# Fitting a nanobody to a helical face of a HEPN domain

A helical surface that mixes hydrophobic side chains with amides and charges poses a chemical problem: a binder must displace water from the oily parts without leaving polar groups buried and unpaired. Here that surface belongs to a HEPN domain-containing protein, and the binder is a nanobody.

Target sequence: MAEMSDHQDSDHFSYERTWDEIESMLDKAERKLNFHQLKMHQYRSKSKAWMFHARNFKALQGVVKTLRWTLGDKNIKHPLE

Starting nanobody: ELQLVESGGGLVQAGGSLTVSCAASGFTFSKYPMGWSRQAPGKERELVAGVDYSGTTVYADTVKGRFTISRDNAKNTLYLQMNSLKPEDTAMYYCARLDIDVDDGDYVKTYWGQGTQVTVSG

Here is the predicted structure of the unmutated complex.
């Protein structure tokens, strides 16, 4: 938190994002991840609908991992691996 | 050994309600997404409802608003409440554990029970 206080806000960038906002985003990302996981089971493998949900599931895995690492989750040592 | 045992099926009149249940054993129930699939004669098996470990649910469009999936992690039991039943809901209903193949990522893996028959008469 303190390391971001050196930057000044601009029209396109802000350093005012709070811990609570990051936790809220993680909750939303996890819910979307779970939704896509369940939806993958509704469609035939490799169908267009299945592929849409599979792509979103994989993308949200990265989002969730990164947010958990940012919030200090010690089980996430290397979110990019 | 993984076991999924469905119960509660039967004959019901159109417009009626029925609850089916699934007793799960042989795995840590609370860690897995679960669902109900159905198969009518001559039709493909269809996932009608799913619920994950966080309470997120999905429903097939054909049952949305009429069916409610729930789970009781303390009793290792999955439920499907079916309201406003129609003859087209007639099918064998299967309890399912809905896995992802973590090594491939492109495959879903599903473990099924033996099913319970639901018959809706007009």
């Amino acid at each position: 938190m303190a390391e971001m206080s050196d930057h000044q806000d601009s029209d396109h960038f802000s350093y005012e994002r709070t811990w609570d906002e990051i936790e809220s985003m993680l909750d939303k990302a996890e819910r979307k991840l779970n939704f896509h996981q369940l939806k993958m089971h509704q469609y035939r493998s490799k169908s267009k609908a299945w592929m849409f949900h599979a792509r979103n599931f994989k993308a949200l895995q990265g989002v969730v991992k990164t947010l958990r690492w940012t919030l200090g989750d010690k089980n996430i040592k290397h979110p990019l691996e | 050994e993984l076991q999924l045992v469905e119960s509660g099926g039967g004959l019901v009149q159109a417009g009626g309600s029925l609850t089916v249940s699934c007793a799960a054993s042989g795995f840590t129930f609370s860690k897995y997404p679960m669902g109900w699939s159905r198969q009518a004669p001559g039709k493909e098996r269809e996932l009608v409802a799913g619920v994950d470990y966080s309470g997120t649910t999905v429903y097939a469009d054909t049952v949305k608003g009429r069916f409610t999936i729930s789970r009781d992690n303390a009793k290792n039991t999955l439920y499907l409440q079916m309201n406003s039943l129609k003859p087209e809901d007639t099918a064998m209903y299967y309890c399912a554990r809905l896995d992802i193949d973590v090594d491939d990522g492109d495959y879903v893996k599903t473990y099924w029970g033996q099913g319970t028959q639901v018959t809706v008469s007009g």

All structures are predicted, and all binding changes are computed from them rather than measured. Numbering runs sequentially along each chain, and substitutions are always in the binder, whose binding loops are CDR1, CDR2 and CDR3. Each trial builds on the running best, and only improvements are carried forward.

## Trial 1: D99T/G105E/Y107I

In CDR3, D99 makes a backbone hydrogen bond to target H41, while G105 and Y107 graze target K58 and W50, respectively. If the binder undergoes D99T/G105E/Y107I, its complex is predicted to form less readily. No reliable structure emerges, so the cause remains open.

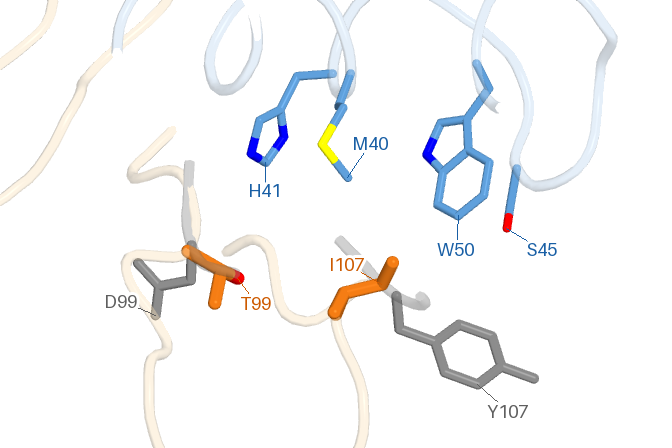
Y107I and D99T overlaid on the earlier pose near target M40, H41 and W50, with old side chains gray, new ones orange and target residues blue. In every panel, a dashed line is a polar contact in that particular model; only those that persist from model to model count as bonds in the text.

## Trial 2: V51M/V58S

Let's talk about V51M/V58S in CDR2, where V51 brushes target L38 and V58 rests against target F35, L38 and K39. The pair greatly hurts predicted binding. The variant cannot be placed with confidence, but serine plausibly covers this largely hydrophobic patch poorly; methionine may also contribute.

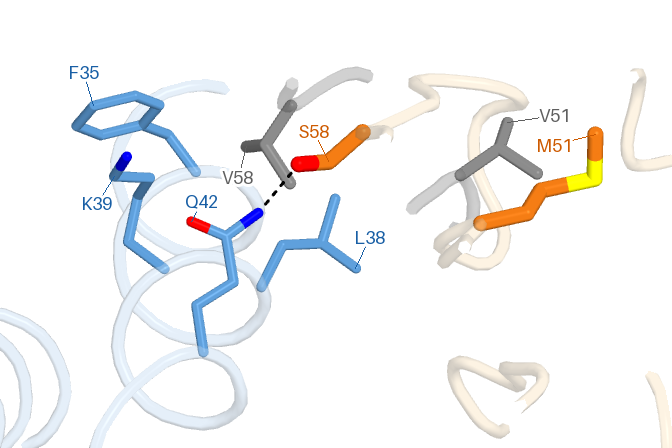
V58S and V51M with target F35, L38, K39 and Q42.

## Trial 3: P33V/D52S

P33 in CDR1 skims target Q37 and L38, and D52 in CDR2 hydrogen-bonds to target N34. Once P33V/D52S is made, the binder is predicted to bind far more tightly, and it becomes the running best.

V33 now packs against target Q37 and L38, while S52 keeps the bond to N34. Binder Y53 also settles against that asparagine, and binder T56 bonds to the backbone of target R31. Better hydrophobic coverage and a smaller, uncharged hydrogen-bond partner could both help, though their shares cannot be separated.

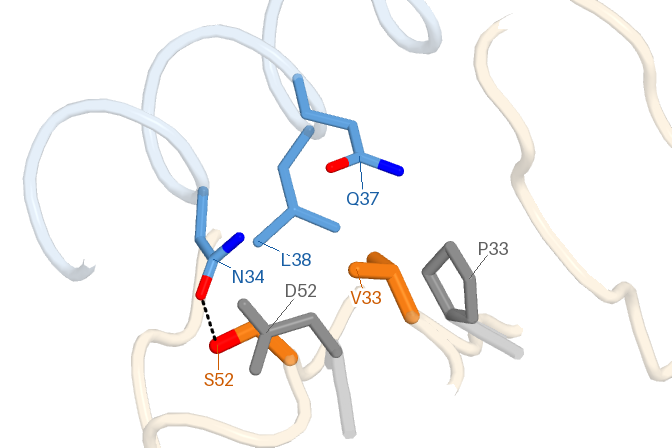
D52S and P33V with target N34, Q37 and L38.

## Trial 4: Y59M

Y59 in CDR2 has only glancing contact with target Q42. The modelled complex bearing Y59M is likely about as tight as with the running best. Methionine is equally peripheral, suggesting that neither side chain contributes much.

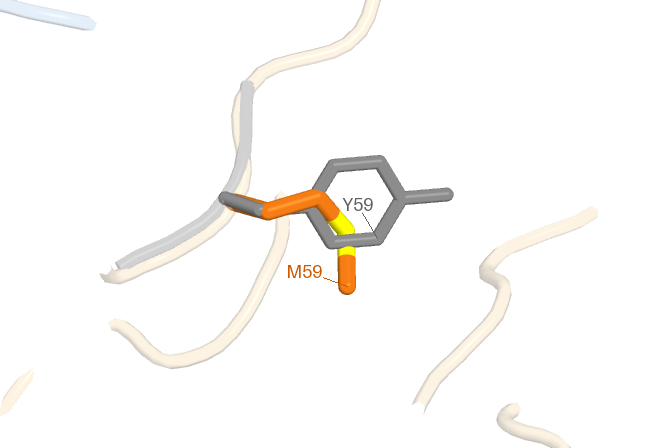
Y59M, with no target residue close enough to draw.

## Trial 5: D106I

Consider D106I, which replaces a CDR3 aspartate at the fringe of target K46 and W50. It improves predicted binding and joins the running best. I106 lies against target M40, A54 and F57. A branched hydrocarbon probably suits this nonpolar patch, where a carboxylate would lose its water without finding a partner.

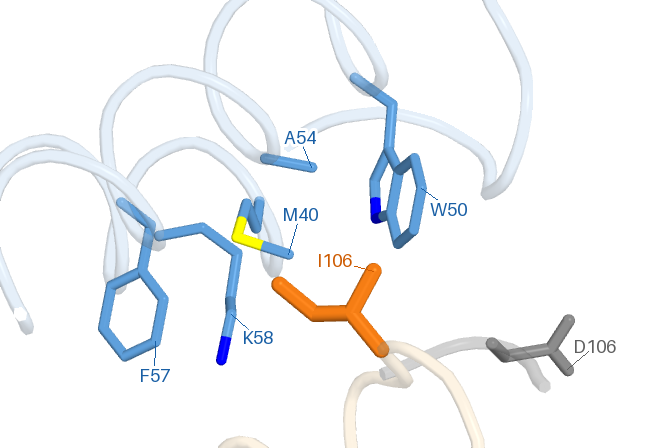
D106I, with the old binder overlaid on the new pose, near target M40, W50, A54 and F57.

## Trial 6: Y53F/K109Q

Y53 in CDR2 touches and hydrogen-bonds to target E30 and N34; K109 in CDR3 hardly reaches target H41. For this complex, Y53F/K109Q is predicted to reduce affinity. F53 retains only packing against N34, and Q109 remains marginal. The missing hydroxyl is the likelier cause, although it is not tested alone.

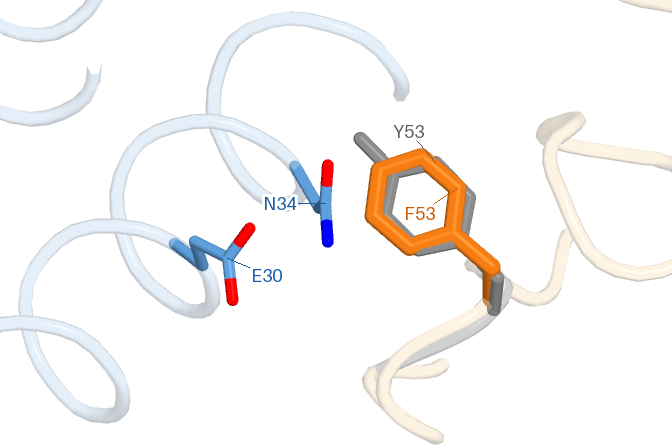
Y53F with target E30 and N34.

## Trial 7: V102E

V102 in CDR3 lightly touches target F57 and Q61. If the binder undergoes V102E, its complex is expected to form about as readily. E102 gains a salt bridge with target K58 and a hydrogen bond to Q61, while binder I106 loses target A54. That loss and the cost of dehydrating a charge may cancel the gains.

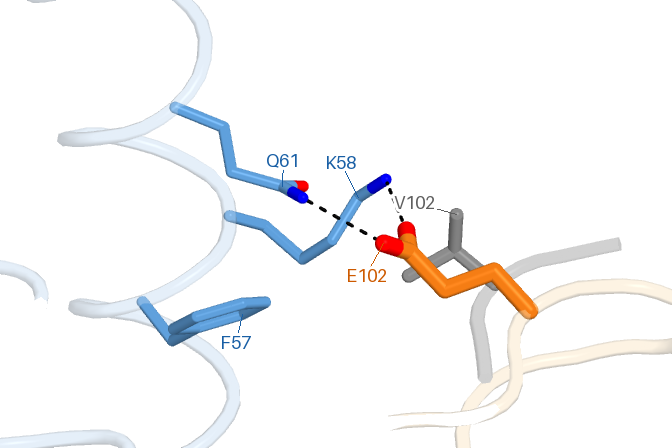
V102E with target F57, K58 and Q61.

## Trial 8: T56Y/I106Y/V108N

Let's turn to T56Y/I106Y/V108N. T56 touches target F35 and bonds to the R31 backbone; I106 covers target M40, A54 and F57; V108 meets target M40, H41 and W50. The combination hurts predicted binding.

Y56 loses the backbone bond, Y106 shifts from target M40 and A54 toward W50 and Q61, and N108 bonds to target M40, Y43, S45 and W50. The new polar contacts apparently do not repay the disturbed fit.

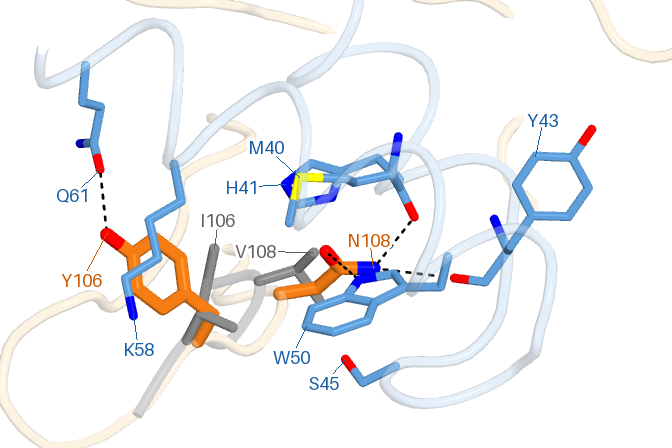
I106Y and V108N with target M40, Y43, S45, W50 and Q61.

## Trial 9: V33Y

Binder V33 sits against target Q37 and L38. Once V33Y is made, the modelled binder holds the target far more loosely. Tyrosine adds hydrogen bonds to target N34 and Q37, but binder S54, L98 and T110 lose theirs to target R31, Q37 and H41, respectively. The large ring probably nudges the other loops out of register.

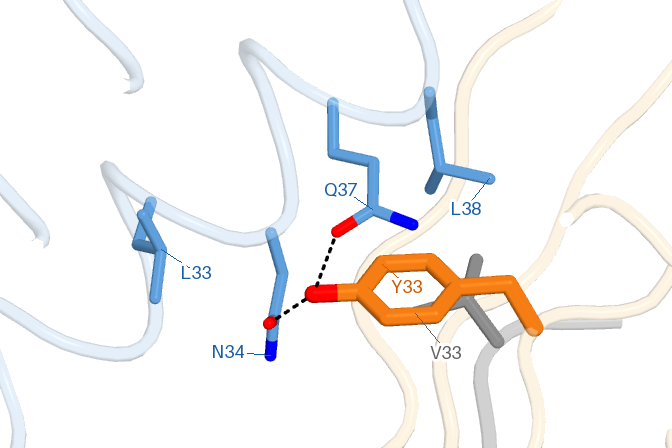
V33Y with target L33, N34, Q37 and L38.

## Trial 10: Y53Q/V108E/K109E

Y53 bonds to target E30 and N34, V108 contacts target M40, H41 and W50, and K109 grazes that histidine. The modelled complex bearing Y53Q/V108E/K109E is likely far looser than with the running best. Its geometry is uncertain, but losing the ring and putting charge against hydrophobic residues are both plausible costs.

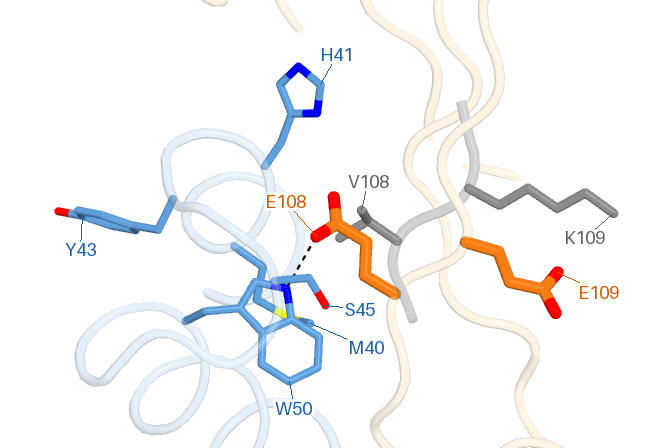
V108E and K109E with target M40, H41 and W50.

## Trial 11: S54N

Consider S54N in CDR2, where serine hydrogen-bonds to target N34 and makes a backbone bond to target R31. It leaves predicted binding essentially alone. N54 keeps the backbone bond and exchanges the N34 bond for packing against R31, apparently an even trade.

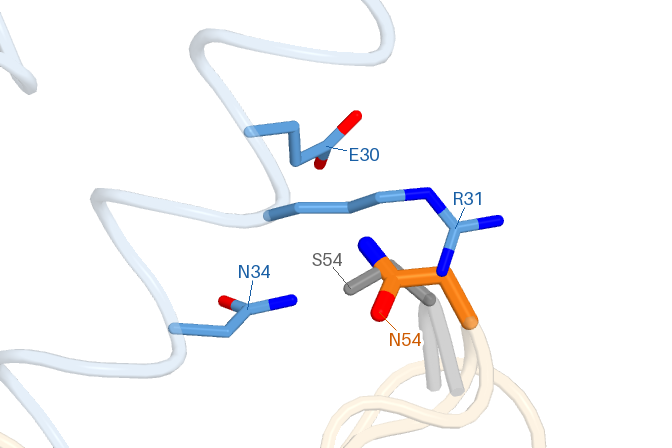
S54N with target E30, R31 and N34.

## Trial 12: S54Q/I100Y

S54 bonds to target R31 and N34, while I100 in CDR3 nestles against target Q37, M40 and F57. For this complex, S54Q/I100Y sharply reduces computed affinity. Q54 adds a bond to target D27, but Y100 loses target M40, binder S52 loses its hydrogen bond, and binder I106 leaves target A54. Either larger side chain could be displacing its neighbours.

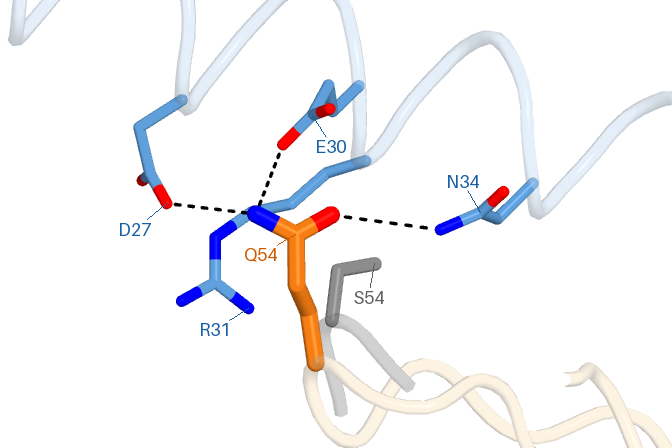
S54Q with target D27, E30, R31 and N34.

## Trial 13: L98D

L98 in CDR3 leans on target H41 and makes a backbone bond to target Q37. If the binder undergoes L98D, its complex is predicted to form far less readily. No dependable pose results. Aspartate probably offers too little hydrocarbon to cover the histidine and holds its charge too close to the interface.

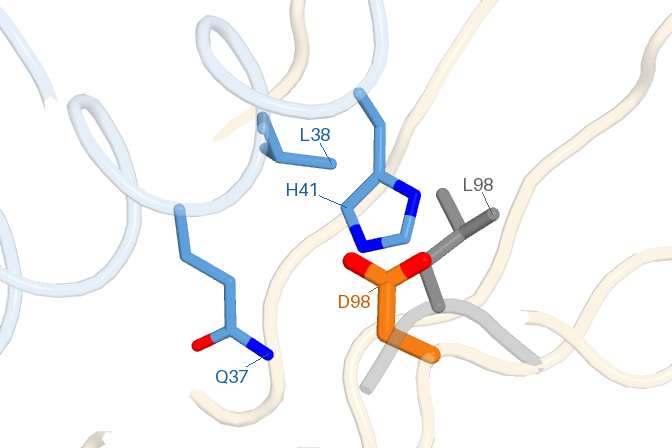
L98D overlaid on the earlier pose, with target Q37, L38 and H41.

## Trial 14: G55Y/L98Q

Let's examine G55Y/L98Q, which changes that same leucine beside target H41 and a CDR2 glycine skirting target R31. It greatly hurts predicted binding. Q98 preserves leucine's contacts and Y55 finds no lasting partner, while binder L47 loses target H41 and binder Y59 loses a backbone bond to target Q42. Either polarity at 98 or lost glycine flexibility might be responsible.

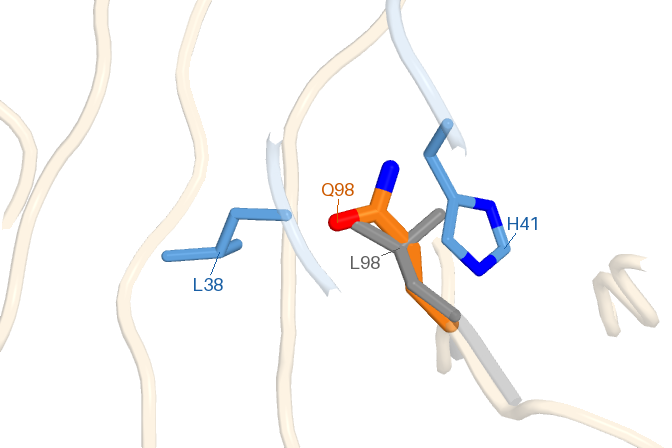
L98Q with target L38 and H41.

## Trial 15: S52Y

Binder S52 lies against target N34 and hydrogen-bonds to it. Once S52Y is made, the binder is expected to bind far more loosely. The bound arrangement is unclear, but a ring probably cannot fit where serine sits against the helix.

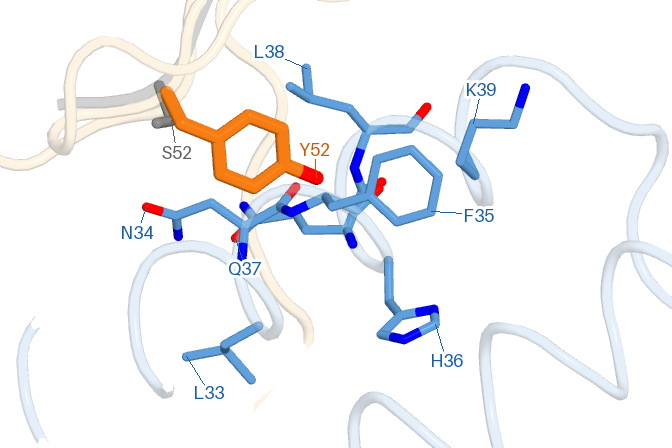
S52Y overlaid on the earlier pose, with target N34, F35, Q37 and L38.

## Trial 16: M34V/S54L/T56V

M34 in CDR1 just reaches target L38; S54 bonds to target R31 and N34; T56 contacts target F35 and the R31 backbone. The modelled complex bearing M34V/S54L/T56V is likely tighter than with the running best, so all three are carried forward.

L54 packs against target E30 and R31 and keeps its backbone bond, V56 covers target R31, N34 and F35, and binder V34 stays peripheral. Even charged residues have hydrocarbon stems, and covering them may outweigh the lost hydrogen bonds, though no single substitution can be credited.

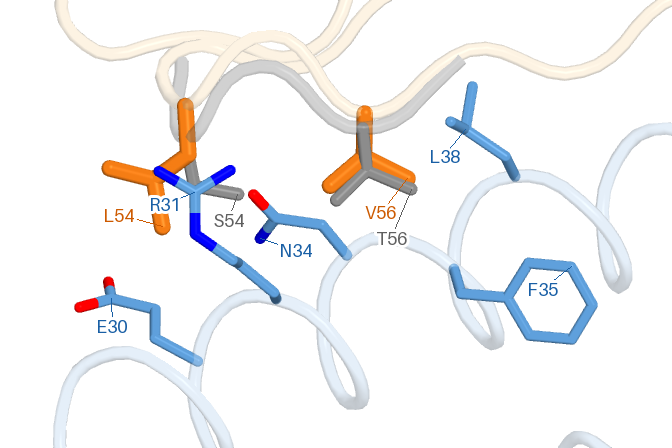
T56V and S54L with target E30, R31, N34 and F35.

## Trial 17: L98K

Consider L98K, at a leucine that now makes backbone bonds to target Q37 and H41 and rests on the latter. It leaves predicted binding about the same. K98 keeps the packing and the Q37 bond, although the H41 bond goes and binder L47 loses that histidine. Lysine's long stem may substitute for leucine while its charge reaches water.

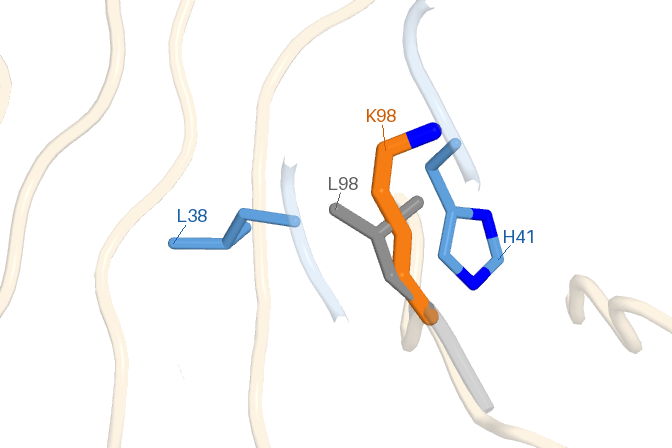
L98K with target L38 and H41.

## What this target wants

The overall best comes from trial 16 and carries P33V/M34V/D52S/S54L/T56V/D106I. Its interface is confidently modelled, and it is predicted to bind far better than the start.

Final nanobody: ELQLVESGGGLVQAGGSLTVSCAASGFTFSKYVVGWSRQAPGKERELVAGVSYLGVTVYADTVKGRFTISRDNAKNTLYLQMNSLKPEDTAMYYCARLDIDVDDGIYVKTYWGQGTQVTVSG

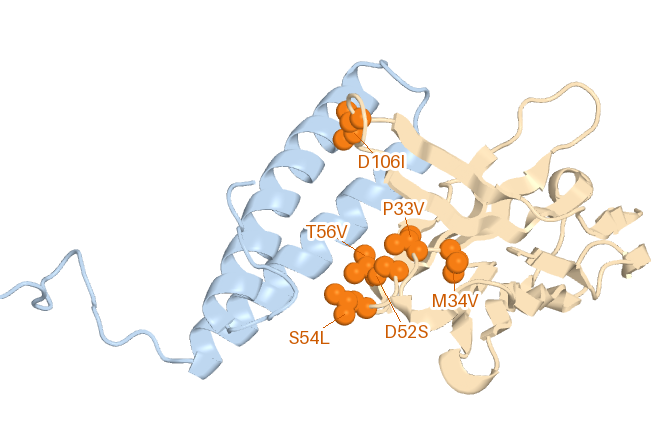
The final complex, with the target pale blue, the binder pale orange and side chains that differ from the start as orange spheres.

The predictions favor moderately sized hydrophobic side chains. The clearest case is binder I106 against target M40, A54 and F57, flanked by binder I100 and V108. Binder V33 and V58 cover target L38, and binder L54 and V56 cover target R31, although their support comes mostly from combined substitutions. Beside target H41, binder position 98 accepts leucine or lysine, both rich in hydrocarbon.

Around target N34, the predictions favor hydroxyl groups: a small serine at binder position 52 and a tyrosine at 53 that also reaches target E30. They disfavor tyrosine at binder positions 33 and 52, aspartate at 98, and new hydrogen bonds bought at the expense of the existing fit.